Interviewer: What chemical problem does this site pose?

Designer: It mixes exposed hydrophobic side chains with polar groups and loop backbone, so a binder must cover greasy surface without stranding hydrogen-bonding partners. The target is an alpha-D-phosphohexomutase alpha/beta/alpha domain-containing protein from Bacteroidota. Every structure and binding effect here is predicted, and none is measured.

Interviewer: The target sequence is: MALIKSISGIRGTIGGKVDDNLTPLDVVKFTSAFGTWLQNNKNKKDLTLVIGRDARISGQMVSSLVTATLQGLGINVIDLGLSTTPTVEVMVPELNADGGIILTASHNPKQWNALKLLNDKGEFINGQAGAEVLAIAESEDFNYAKVDNLGKYETRNDGFDIHIKRFGLANGRCGCYQSQKIQKWG

Our first baseline, a 70-residue helical minibinder, is: DLAREFIEFLKEVVAFLYEDAKYLSRDQQDRLLKGLEEAAAKYRGVDPNIEAQIRRLVSMVRDIIRRARQ

What does F9V+F16Y do?

Designer: It ranks far lower. In the baseline's first helix, Phe9 rests against the target's Pro86, His163, Ile164 and Phe167, while Phe16 covers Leu82, Ser83, Thr84 and Phe160. Valine may be too small, but the mutant has no reliable placement to inspect.

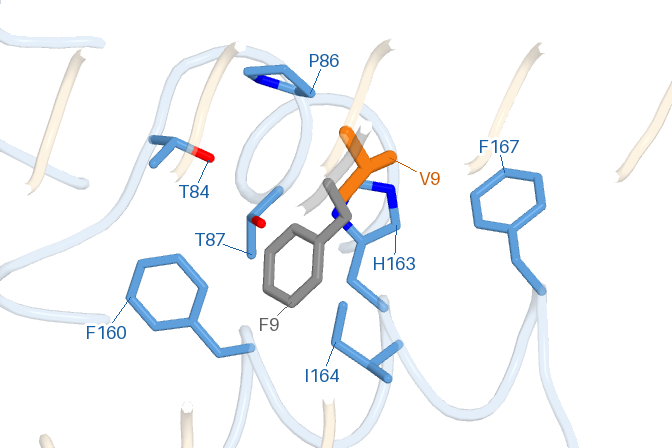
F9V near the target's Pro86, His163 and Phe167, with the old side chain gray, the new orange and target residues blue. Only one of the repeated predictions is pictured each time, with dashes for its possible hydrogen bonds; a bond that most other predictions lack is treated as absent in the text.

Interviewer: And F9L+Y43E?

Designer: This underperforms heavily in silico. It removes two rings that touch the target's Phe167, including the second helix's Tyr43, which also hydrogen-bonds to that residue's backbone. Again the placement is uncertain, and either loss could matter.

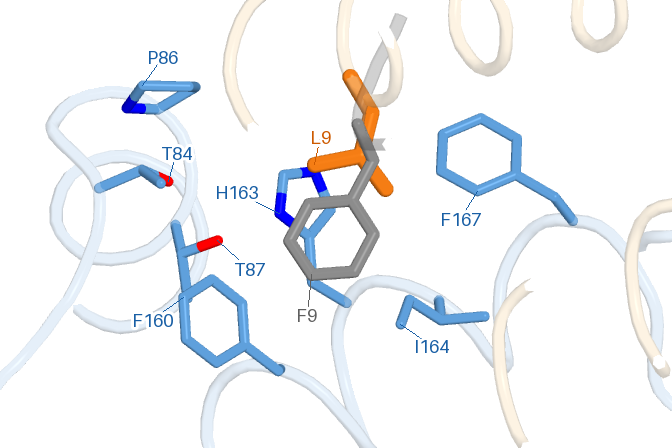
F9L beside the target's Pro86, Ile164 and Phe167.

Interviewer: What about L32V+K42F, in the second helix?

Designer: It is predicted to bind much more weakly. Val32 still meets the target's Phe160, and Phe42 adds Arg173 and Cys174 to lysine's contact with Gly168. The contacts don't explain the drop, though valine generally suits helices less than leucine does.

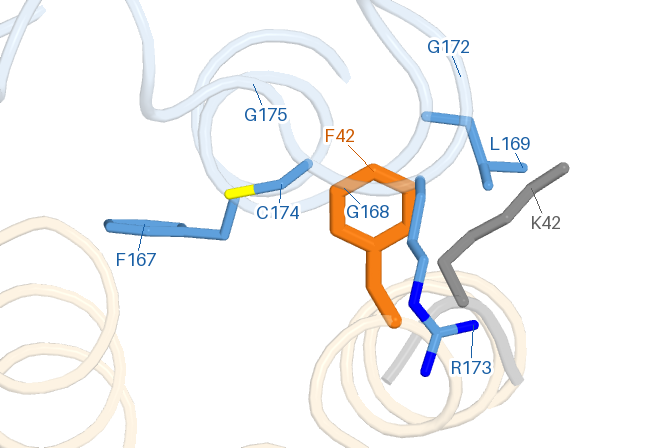
K42F with the target's Gly168, Arg173 and Cys174.

Interviewer: How does L2Y+F9D+L24V+R31T fare?

Designer: It ranks far lower, with no dependable bound structure. In the baseline, Leu2 touches the target's Phe167, loop residue Leu24 touches Leu82, and the second helix's Arg31 forms a salt bridge with Asp161. All those change, and aspartate's charge probably suits Phe9's largely hydrophobic niche poorly.

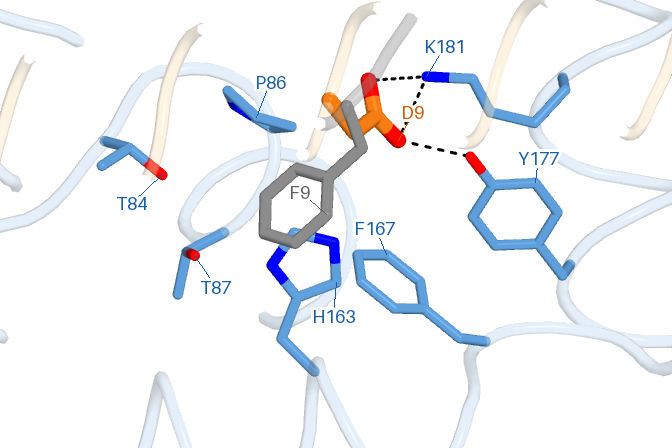
F9D near the target's Pro86, His163 and Phe167.

Interviewer: And F9W+K42E?

Designer: It outperforms the baseline in silico and replaces it. Trp9 keeps phenylalanine's contacts, reaches the target's Phe160 and makes modelled hydrogen bonds with Thr84, Thr87 and His163. Its broad ring and polar NH seem suited to this mixed niche. Glu42 adds hydrogen bonds to the backbone of Leu169 and Ala170, so either replacement may contribute.

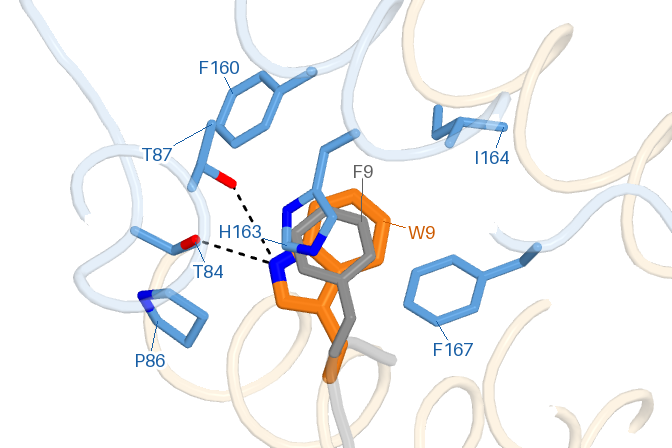
F9W among the target's Thr84, Thr87, Phe160 and His163.

Interviewer: What happens with E19D+D20N, late in the first helix?

Designer: This ranks higher, and both replacements carry forward. Asp19 grazes the target's His107, where glutamate had no lasting contact. Asn20 retains the hydrogen bond to Ala55's backbone and adds contact with Asp54. A neutral amide plausibly sits more comfortably beside that acid.

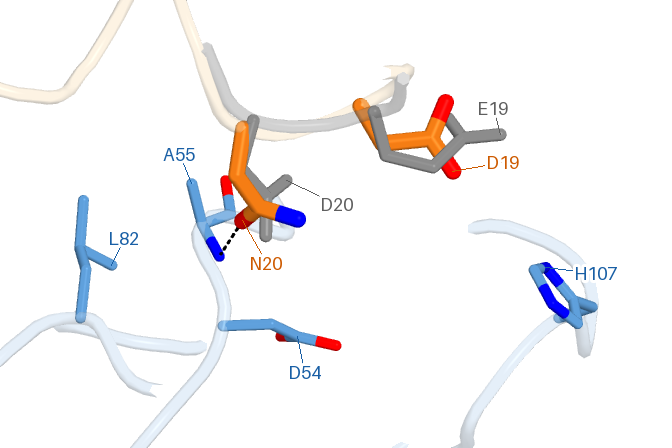
D20N and E19D beside the target's Asp54, Ala55 and His107.

Interviewer: What about L24M+A39R+I64L+R69Q?

Designer: The mutant is predicted to bind more tightly and becomes the baseline. In the second helix, Ala39 only brushed the target's Ile164; arginine hydrogen-bonds to its backbone and lies along Ile164, Phe167 and Gly168. That reach may help, though it isn't isolated. Met24 only skims Leu82 and Phe160, the binder's Glu42 loses some packing, and the third-helix replacements make no sustained target contact.

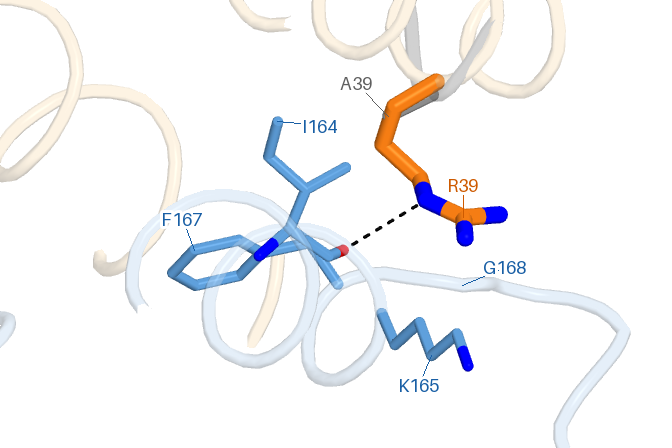
A39R alongside the target's Ile164, Phe167 and Gly168.

Interviewer: And M24H+G35A?

Designer: It ranks much lower. His24 settles against the target's Leu82, and Ala35, in the second helix, touches Ile164 more fully than glycine did. The contacts give no clear cause; polarity beside Leu82 or crowding at Ile164 are possibilities.

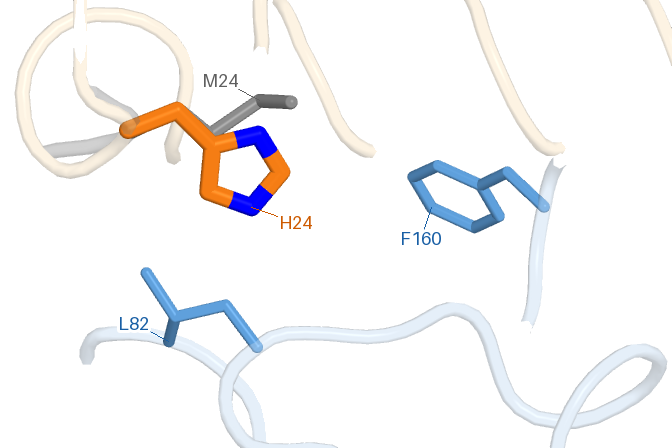
M24H near the target's Leu82 and Phe160.

Interviewer: How about F16Y+Y23F+R39K+Y43F?

Designer: It underperforms in silico. Tyr16 gains a hydrogen bond to the backbone of the target's Ser83, and Phe23 keeps the first helix's contact with Ala55. However, Lys39 and Phe43 lose the backbone hydrogen bonds to Ile164 and Phe167, and Trp9 loses its bond to Thr87. Those losses may outweigh the gain.

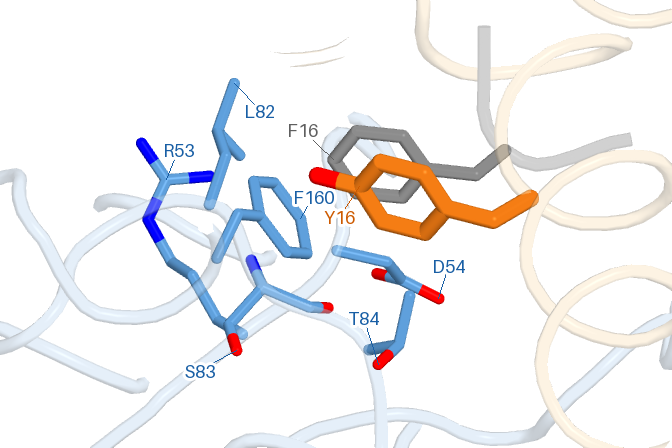
F16Y with the target's Asp54, Leu82, Ser83 and Phe160.

Interviewer: What does F16S+Y23E do?

Designer: Predicted binding is far weaker. Ser16 merely brushes the target's Ser83, giving up Leu82, Thr84 and Phe160. Glu23 leaves Ala55 and only grazes Arg53. Small or charged side chains probably cannot supply the cover those rings provided.

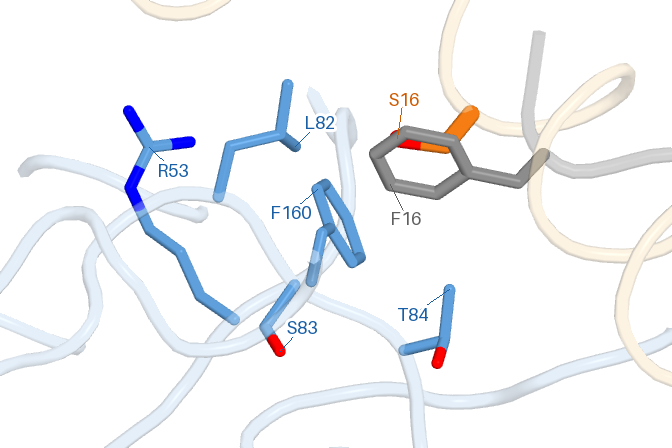
F16S near the target's Leu82, Ser83 and Phe160.

Interviewer: And W9F+Y18R+Y23A+S25E?

Designer: It ranks about level, so the baseline stays. Phe9 loses tryptophan's hydrogen bonds but still meets the target's Pro86, His163 and Phe167. Ala23 skims Ala55 and Leu82, while first-helix Arg18 and loop Glu25 have no regular target partner. Either Trp9's extra bonds and Tyr23's ring matter less than they appear to, or other replacements compensate.

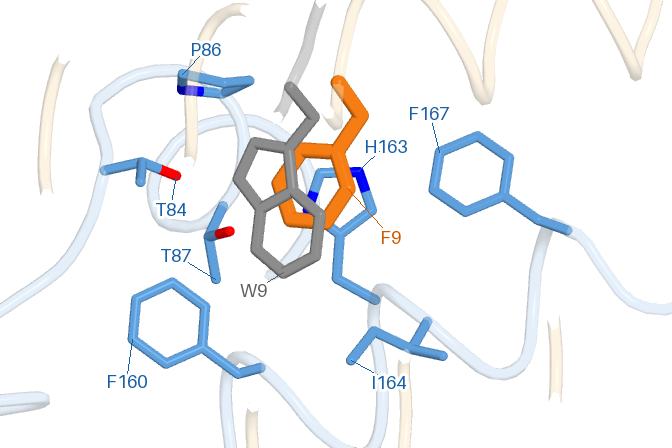
W9F beside the target's Pro86, His163 and Phe167.

Interviewer: What about L2I+E5M+R31M+L32Y?

Designer: This underperforms by a wide margin in silico. Early in the first helix, Ile2 still touches the target's Phe167, and Met5 grazes it as glutamate did. Met31 and Tyr32 both meet Phe160, but Arg31's salt bridge and its hydrogen bond to Asn157's backbone disappear. The binder's Phe16 also loses Phe160, and Trp9 its bond to Thr87, suggesting a disturbed fit.

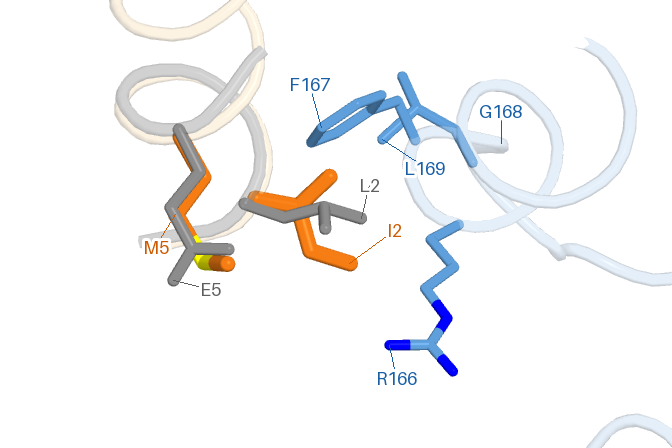
L2I and E5M near the target's Phe167.

Interviewer: And L2Q+E5R+F16L+N20H?

Designer: It ranks far lower. Gln2 gains a hydrogen bond to the backbone of the target's Arg166, while Arg5 only skims Phe167 and Ser179. Leu16 loses Thr84, His20 loses Asp54 and the bond to Ala55, and the binder's Tyr23 leaves Ala55. The first helix's far end seems less well seated.

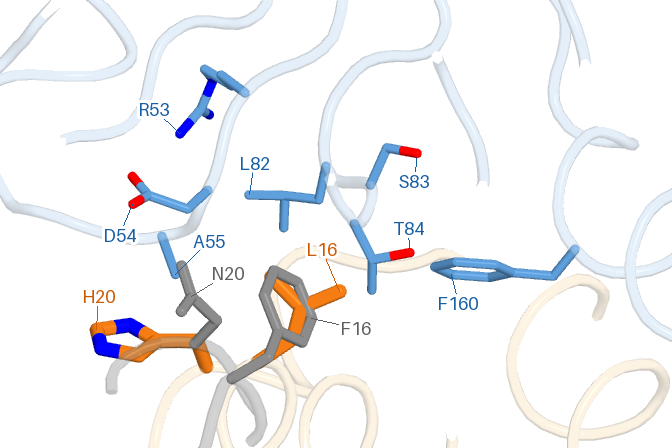
F16L and N20H with the target's Asp54, Ala55 and Thr84.

Interviewer: How does R31L+R39T do?

Designer: It is predicted to bind far more weakly. Leu31 has no lasting target contact. Thr39 still touches the target's Ile164 and Phe167 but loses Gly168 and the backbone hydrogen bond. The binder's Glu42 regains some contacts, apparently too little to replace two long, charged hydrogen-bond donors.

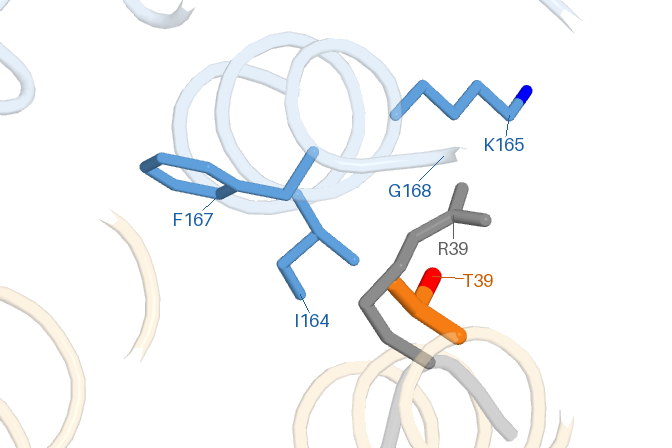
R39T beside the target's Ile164, Phe167 and Gly168.

Interviewer: What about E5N+E12I?

Designer: The ranking is essentially unchanged, and neither replacement is kept. Asn5 still just brushes the target's Phe167. In the same helix, Ile12 adds Thr84 to glutamate's contact with Pro86. Neither position appears to need its negative charge.

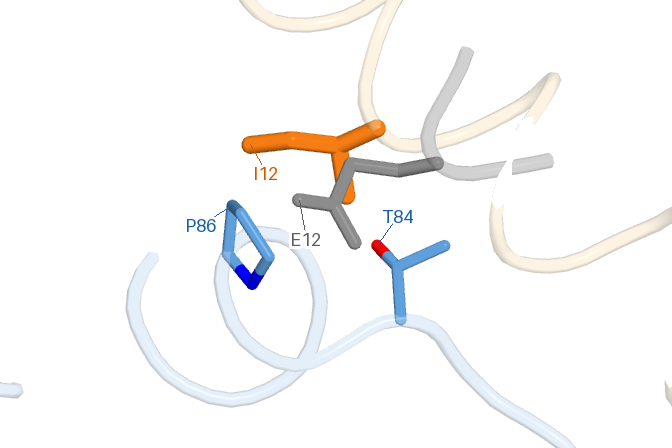
E12I next to the target's Thr84 and Pro86.

Interviewer: And L2V+F6L+R31M+E42D?

Designer: It ranks lower. Val2 and Leu6, smaller first-helix residues, both still touch the target's Phe167. Met31 only grazes Asn157 and Asp161, and the shorter Asp42 touches Leu169 without glutamate's backbone hydrogen bond. Lost polar contacts are a plausible cause.

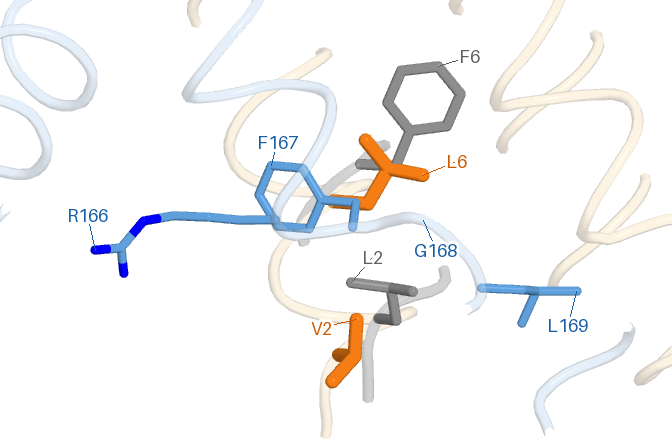
L2V and F6L near the target's Phe167.

Interviewer: Which design comes out best overall?

Designer: The one carrying F9W+E19D+D20N+L24M+A39R+K42E+I64L+R69Q, which ranks far above the start and has a confidently predicted interface.

Its sequence is: DLAREFIEWLKEVVAFLYDNAKYMSRDQQDRLLKGLEERAAEYRGVDPNIEAQIRRLVSMVRDLIRRAQQ

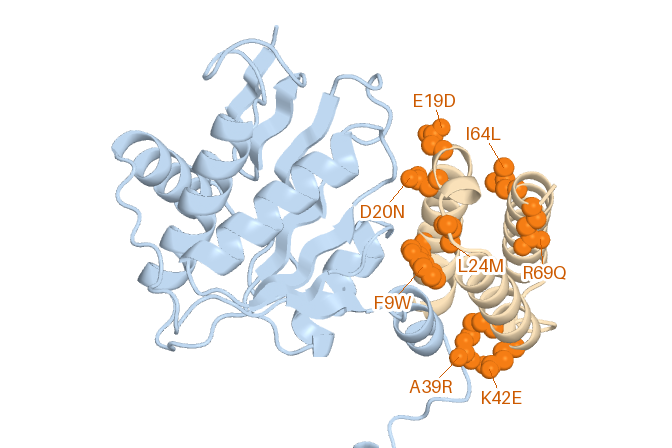
The final complex, with the target pale blue, the binder pale orange and side chains that differ from the start as orange spheres.

Interviewer: So what does this target want from a binder?

Designer: The predictions favor tryptophan or phenylalanine at binder position 9, against the target's Pro86, His163 and Phe167, and phenylalanine at 16, over Leu82 and Thr84. The binder's Leu2, Phe6, Leu32 and Leu36 complete the hydrophobic cover of Phe167, Phe160 and Ile164.

Around that core, they favor polar side chains that reach a partner: the binder's Arg31 for Asp161, and Asn20, Arg39, Glu42 and Tyr43 for exposed target backbone.

Since replacements always come in groups, individual roles remain inferences. Still, the predictions argue against nonaromatic residues at 9 or 16, giving up Arg31, and trading those backbone hydrogen bonds for extra contact elsewhere.